The surface covered by this binder runs from a helix near the start of the target, across a neighbouring strand, to a loop and a second helix. The target is a Roadblock/LAMTOR2 domain-containing protein from the melanogaster group, and the binder is a 122-residue nanobody.

Target sequence: MPRDSVQETFNRLTELPGVMGAILVDGSGTVLRSNVNESASQVYANRLVQLVTMSRDLVRDVEPSDDLAYVRLRTRKQELMVATESQHTIIVIQDVQSLDQTRRSTSASARNSTAYDRGSVS

Starting nanobody: QVQLQESGGGLVQAGGSLRLSCAVSGSSVSSLDFDWYRQAPGKQRELVASLYSTGSTDYADSVKGRFTITRDNAKNTVYLQMNSLKPEDTAVYYCHALKRSETYTGRGKQYWGQGTQVTVSS

The two are predicted to dock like this:
Amino acid sequence: MPRDSVQETFNRLTELPGVMGAILVDGSGTVLRSNVNESASQVYANRLVQLVTMSRDLVRDVEPSDDLAYVRLRTRKQELMVATESQHTIIVIQDVQSLDQTRRSTSASARNSTAYDRGSVS
Amino acid sequence: QVQLQESGGGLVQAGGSLRLSCAVSGSSVSSLDFDWYRQAPGKQRELVASLYSTGSTDYADSVKGRFTITRDNAKNTVYLQMNSLKPEDTAVYYCHALKRSETYTGRGKQYWGQGTQVTVSS
């Protein structure tokens, strides 16, 4: 695939149903683009740019020829993915509640219907 | 309700210039981020230019140096100045805007114009 620009990547991310928000930050820490509330965007940008800086320092201190690829933070309700590319930082906020796999009654109902028709199932 | 209306398209000889306009109603241009996209027949829509709320801009490699995106807050309008036009620039050009969420937990919205045809003859 050809490389997407940072702007193309950002626009595509804001359209994904599982993405609750996306924030684009420049090298100086300024929010360039966001579909998240202005105040919230600033909080995320300020805190996460600091986290990325510390994380990059750790990676380089341990192995100077390596570099940070991304940071992923999982909370009880969300997953934050923070990546840097060409002097930009992209922050993606994703709702993971819809990924609950265990014992959902909807899944049990669908599985029972399929398995009941029998035989070996592929 | 934010609405975008493109104008300024037409037929032009290769090497010529056109300026596209995107008139914005329902919101101030200063509160939005903007892109110009284009779509040639039989091809996927591609990003051409971006204007961030900070005033910074970015461009696809194929138009860099030839196209300039600007805005006029007094006229509530975004422009795409297209110079040194080539037959490959023939496409329908679309104005696209992104508005940040006004609520802390909400998600911002995207808006599209109806497009304006640009045809570059050799």

Every structure and outcome here comes from computation, not from measurement. Residues are numbered sequentially, without an antibody numbering scheme. Each mutant is compared with the parent sequence, the best design up to that point.

What do R100G, T103S, Y104I and Q110H, all in the binder's CDR3 loop, do to the strength of the complex?

Prediction: They weaken it greatly. In the parent sequence, R100 lies against target S34, T103 grazes N37, Y104 rests on A40, and Q110 hydrogen-bonds to T14. The mutant cannot be placed reliably on the target, and this result alone singles out no replacement.

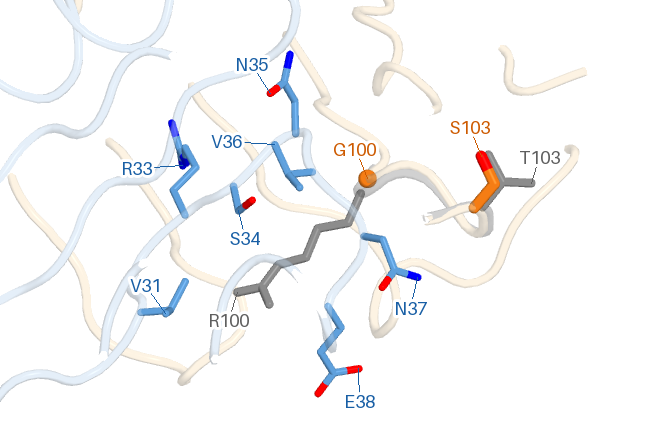
R100G and T103S beside target residues V31 to E38, with old side chains gray, new ones orange and the target's residues blue. These views use one predicted model apiece and draw its polar contacts as dashes; only those that persist from model to model count as bonds in the text.

Is the T103S mutant expected to bind more tightly or more loosely than the parent sequence?

Prediction: Neither; it binds about as well. Threonine and serine both just brush target N37, so the methyl group that distinguishes them seems to add little.

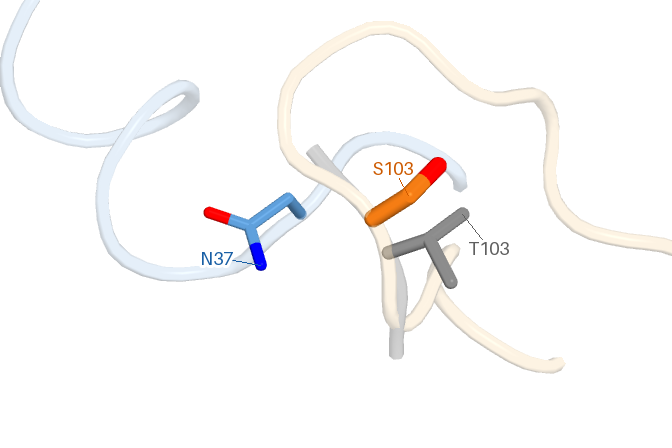
T103S beside target N37.

Does T54L, in CDR2, make the modelled binder stickier?

Prediction: No, about equally sticky. Threonine sits against target L32, whereas the larger, greasier leucine only skims T30. Elsewhere, binder Q110 gains contact with target E15, but there is no net benefit.

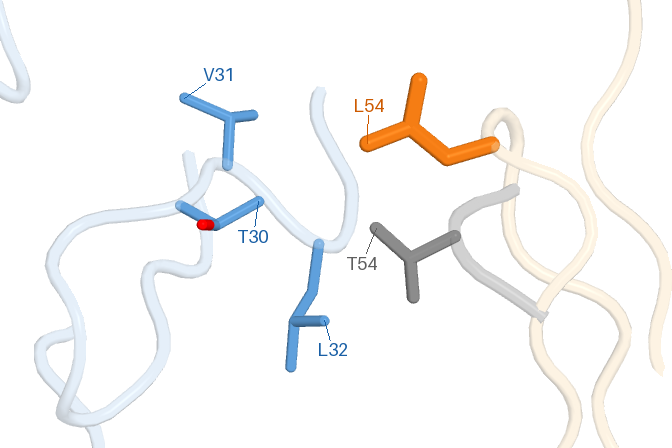
T54L near target T30, V31 and L32.

Is a mutant with S50Q, Y52V and S53V in CDR2 and G108S in CDR3 expected to keep, gain or lose binding?

Prediction: Likely to lose a great deal. In the parent sequence, S50 and Y52 meet target Q7, Y52 also covers L32 and R33, S53 grazes L32, and G108 bonds to the backbone of N35. No dependable complex emerges for the mutant. Valine lacks tyrosine's reach and hydroxyl, a plausible cause, but the other replacements may contribute.

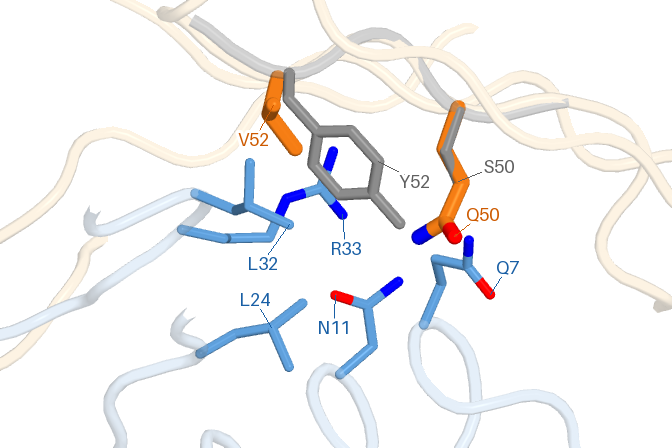
Y52V and S50Q laid onto the parent's pose, near target Q7, N11, L32 and R33.

If L98Q were adopted in CDR3, would it be worth keeping for predicted binding?

Prediction: Yes, binding improves, and L98Q joins the parent sequence. Leucine touches target F10 and R33; glutamine keeps F10 and trades R33 for N35. Binder S53 also gains a backbone hydrogen bond with target L32, so the benefit may come from a small shift in how the nanobody sits.

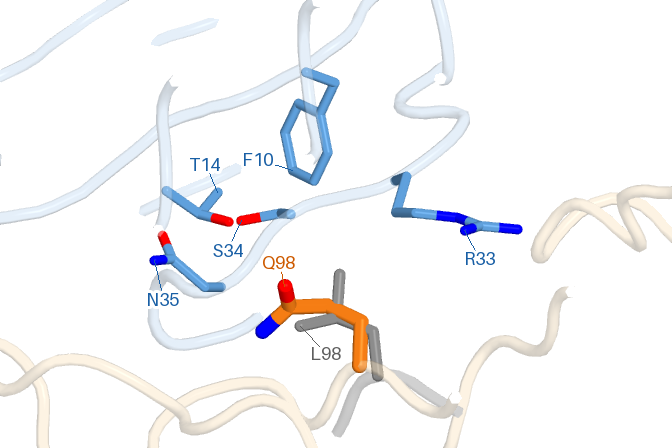
L98Q among target F10, R33, S34 and N35.

If the R107Y mutant were made, would its modelled grip on the target loosen?

Prediction: No, it would tighten, and R107Y is carried forward. Arginine at this CDR3 position bonds to the backbone of target V19 and leans on M20. Tyrosine nestles among target M20, G21, N35, V36 and I93 and hydrogen-bonds to Q78. A ring tipped with a hydroxyl appears to suit this largely nonpolar patch with a polar partner at its edge.

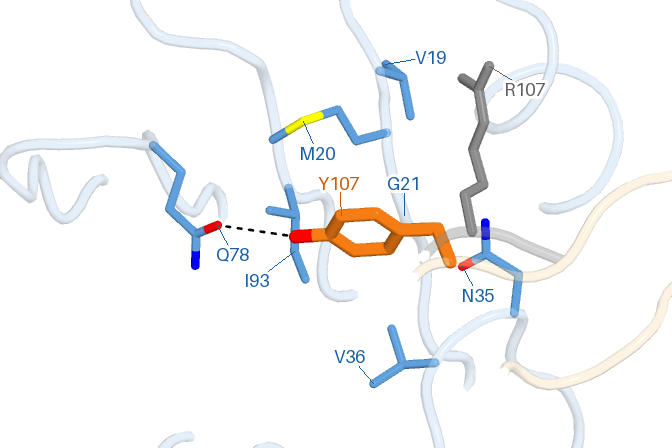
R107Y among target M20, G21, V36, Q78 and I93.

What does R100G alone do to the strength of the complex?

Prediction: It weakens it severely. Arginine lies against target S34, and with glycine no convincing binding arrangement is found. Removing the side chain may both cost that contact and make CDR3 too flexible. This replacement could also account for the first mutant's result.

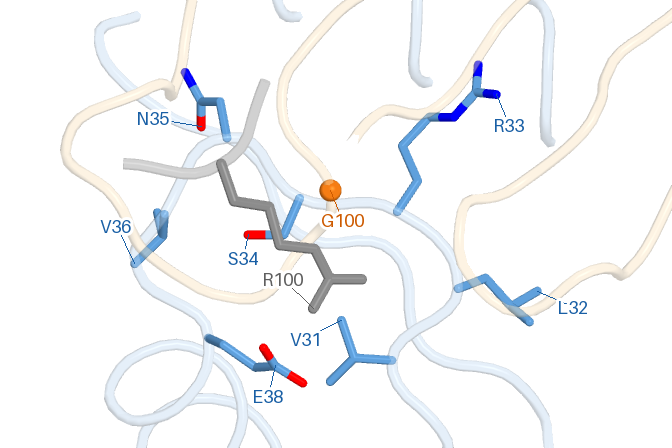
R100G laid onto the parent's pose, near target S34, N35, V36 and E38.

Should the Y52E mutant, altered in CDR2, bind more tightly or more loosely than the parent sequence?

Prediction: Far more loosely. Tyrosine hydrogen-bonds to target Q7 and covers L32 and R33, while the glutamate mutant has no well-defined position on the target. Besides losing the ring, it may crowd negative charges together, since binder D33 and D35 already contact target R33.

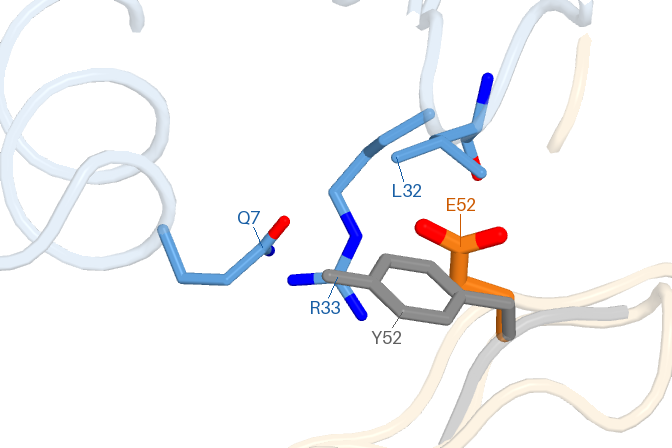
Y52E laid onto the parent's pose, beside target Q7, L32 and R33.

Do D33A, Y52E, Q98L and T103S, spread over all three CDRs, make the modelled binder stickier?

Prediction: Yes, stickier, and all four enter the parent sequence. E52 keeps tyrosine's contacts with target Q7, L32 and R33 and adds a salt bridge to R33. Binder A33 touches that arginine as aspartate does, L98 extends its position's contacts from target N35 to include F10, R33 and S34, and S103 still only brushes N37. Nearby, binder S50, R100 and E102 gain contacts with target Q7, E38 and N37, respectively.

Y52E thus fares very differently in company. Perhaps removing the charge of binder D33 makes room for another acid, although no mutant separates D33A from its companions.

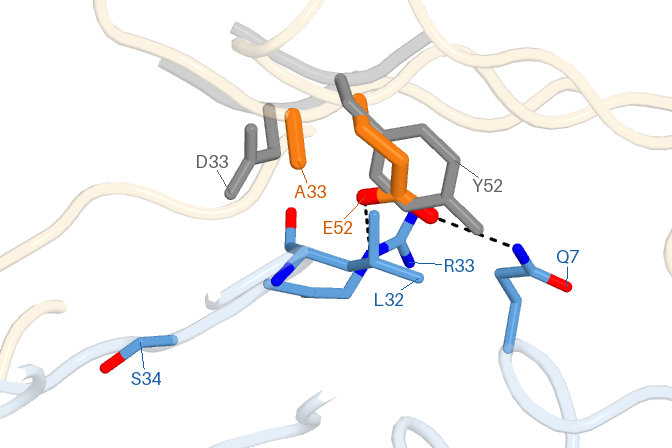
Y52E and D33A beside target Q7, L32, R33 and S34.

Is a mutant with E52Y, S56Y and D58N in CDR2 and Y107R in CDR3 expected to keep, gain or lose binding?

Prediction: Likely to lose much of it. Y52 cannot form the salt bridge to target R33, and positions 56 and 58 lose steady contact with target L32 and Q7. R107 reaches the backbone of target L16 and V19 but gives up G21, V36, I93 and Q78. Undoing the favourable R107Y probably explains part of the loss.

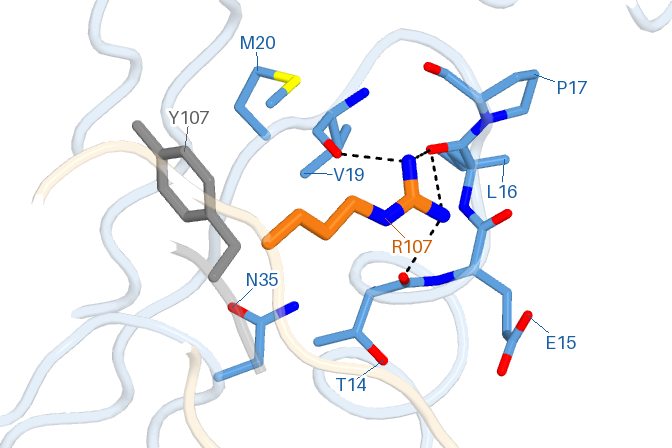
Y107R near target L16, V19, M20 and N35.

If Q110N were adopted in CDR3, would it be worth keeping?

Prediction: Not especially; binding barely changes, and Q110 stays. Asparagine carries the same amide on a shorter stalk and still hydrogen-bonds to target T14.

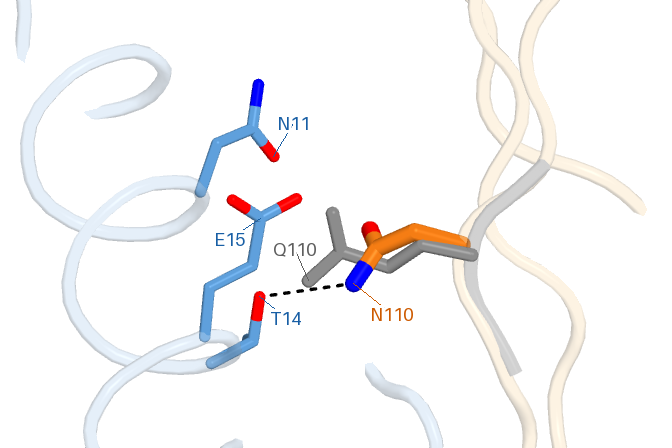
Q110N near target N11, T14 and E15.

If E52Y were made alone, would the modelled binder lose grip?

Prediction: Yes, its grip would loosen. Tyrosine still lies against target Q7, L32 and R33, but the salt bridge to R33 and the hydrogen bond to Q7 disappear. New hydrogen bonds from binder L51 and S53 to that strand apparently do not compensate. In this background, glutamate itself earns its place.

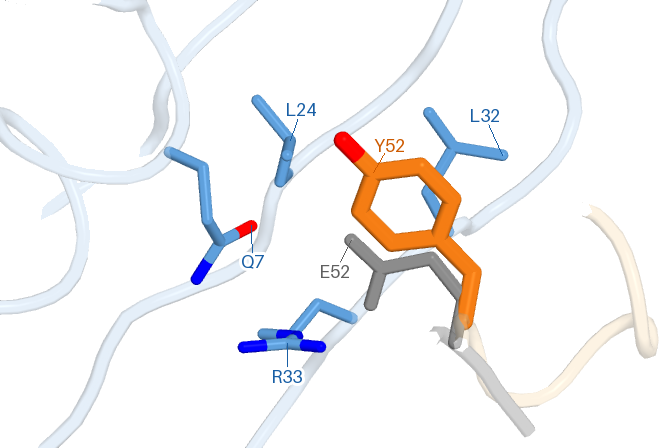
E52Y beside target Q7, L24, L32 and R33.

What does D58E, in CDR2, do to the strength of the complex?

Prediction: Nothing notable. Both acids rest against target Q7, and the longer one finds no additional partner.

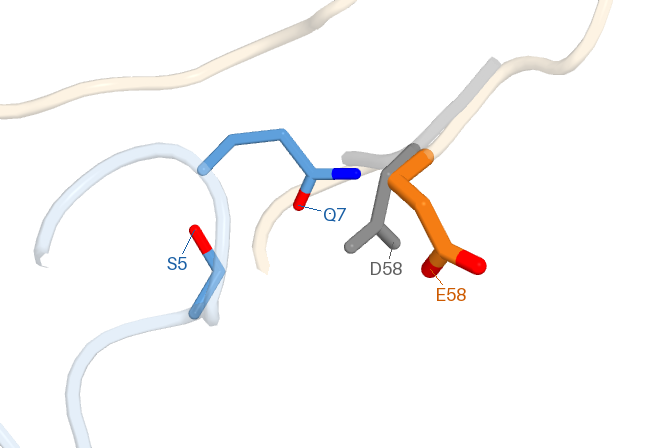
D58E near target S5 and Q7.

Is the F34Y mutant, altered in CDR1, expected to bind more tightly or more loosely?

Prediction: Neither; it binds about as well as the parent sequence. Either ring makes only glancing contact with target R33, and the added hydroxyl forms no bond to the target.

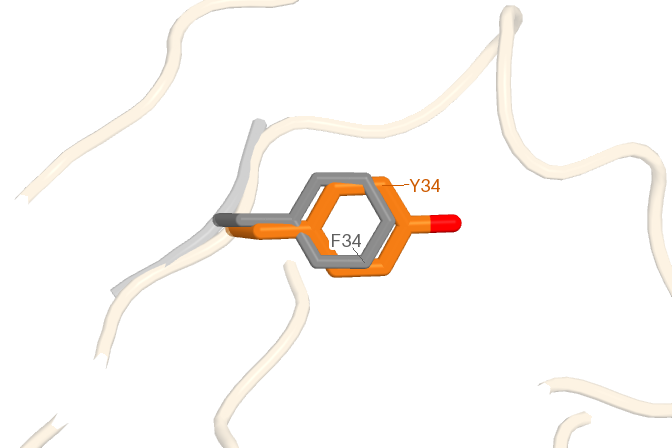
F34Y, with no target residue close enough to be drawn.

Do E52W and S53R in CDR2, together with K99H and Y107V in CDR3, make the modelled binder stickier?

Prediction: No, far less sticky, with no trustworthy placement on the target. In the parent sequence, S53 only skims target L32, and K99 does the same at S34 and N35. The likelier causes are that tryptophan cannot replace the salt bridge from E52 to target R33, and that valine cannot match the reach of Y107 across target M20, V36, I93 and Q78. Neither replacement is tested alone.

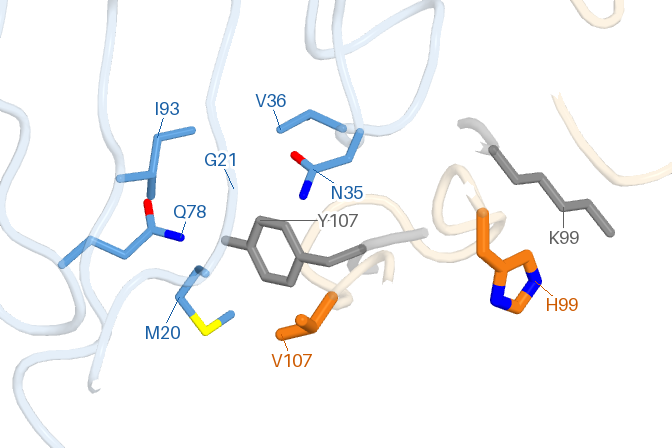
Y107V and K99H near target M20, N35, V36, Q78 and I93.

Is the G108S mutant expected to keep, gain or lose binding?

Prediction: Likely to keep it. This CDR3 position hydrogen-bonds to target N35 through its backbone, which serine does just as glycine does. Binder R100 and S101 gain contacts with target V31 and V36 without a clear benefit, so G108 stays.

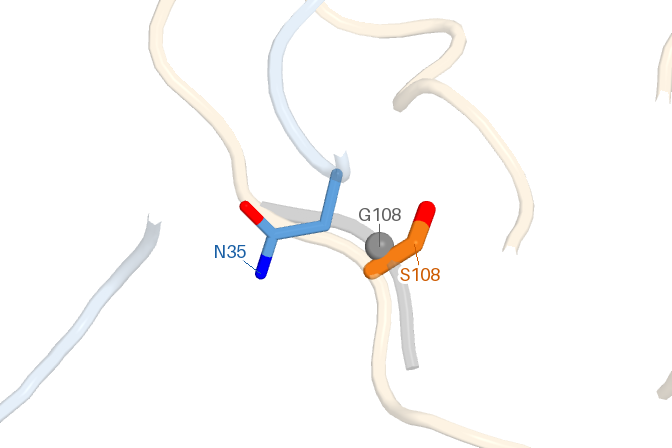
G108S beside target N35.

If D58F were adopted in CDR2, would it be worth keeping?

Prediction: Not especially; binding hardly moves. Phenylalanine keeps aspartate's contact with target Q7 and also reaches S5, while binder S50 loses touch with Q7. The gain and loss may cancel.

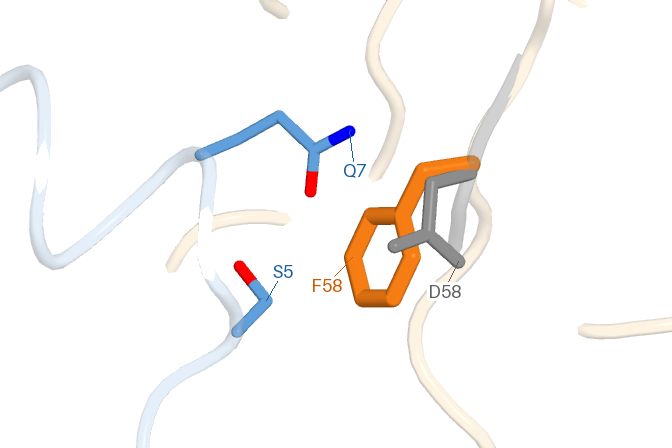
D58F near target S5 and Q7.

The best design overall carries D33A, Y52E, T103S and R107Y, with position 98 back at its original leucine. It is predicted to bind far better than the starting nanobody, and its interface is modelled with confidence.

Final sequence: QVQLQESGGGLVQAGGSLRLSCAVSGSSVSSLAFDWYRQAPGKQRELVASLESTGSTDYADSVKGRFTITRDNAKNTVYLQMNSLKPEDTAVYYCHALKRSESYTGYGKQYWGQGTQVTVSS

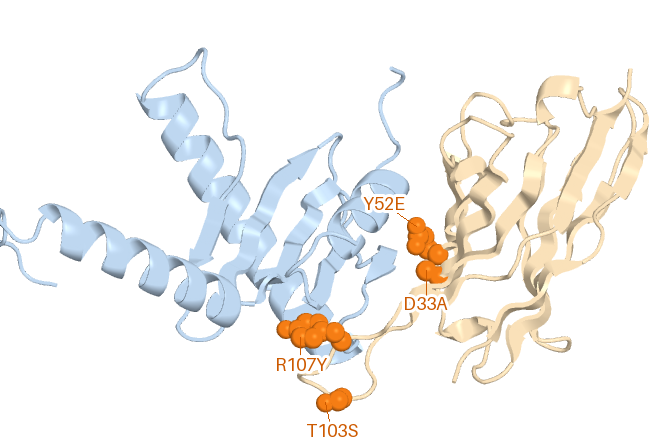
The whole final complex, with the target pale blue, the binder pale orange and the side chains that differ from the start as orange spheres.

Against this target, the predictions favour two main anchors. One is a tyrosine at binder position 107, with its ring on target M20, G21, V36 and I93 and a hydrogen bond to Q78. The other surrounds target R33, with salt bridges from binder D35 and E52 and nonpolar contacts from A33 and L98. Glutamate at 52 is favoured in the background containing A33, L98 and S103, so these are best kept together.

The modelled interface also relies on arginine at binder position 100, and it includes CDR3 backbone bonds to target N35 and N37 and an amide at 110 for target T14. Binder framework residues Y37, R45 and L47 meet the target's first helix, though no mutant tests them. Binder positions 34, 54, 58, 103, 108 and 110 tolerate the single replacements tried but gain nothing from them. The predictions argue against glycine at 100, against giving up the ring at 107, and against adding an acid at 52 while binder D33 and Q98 remain.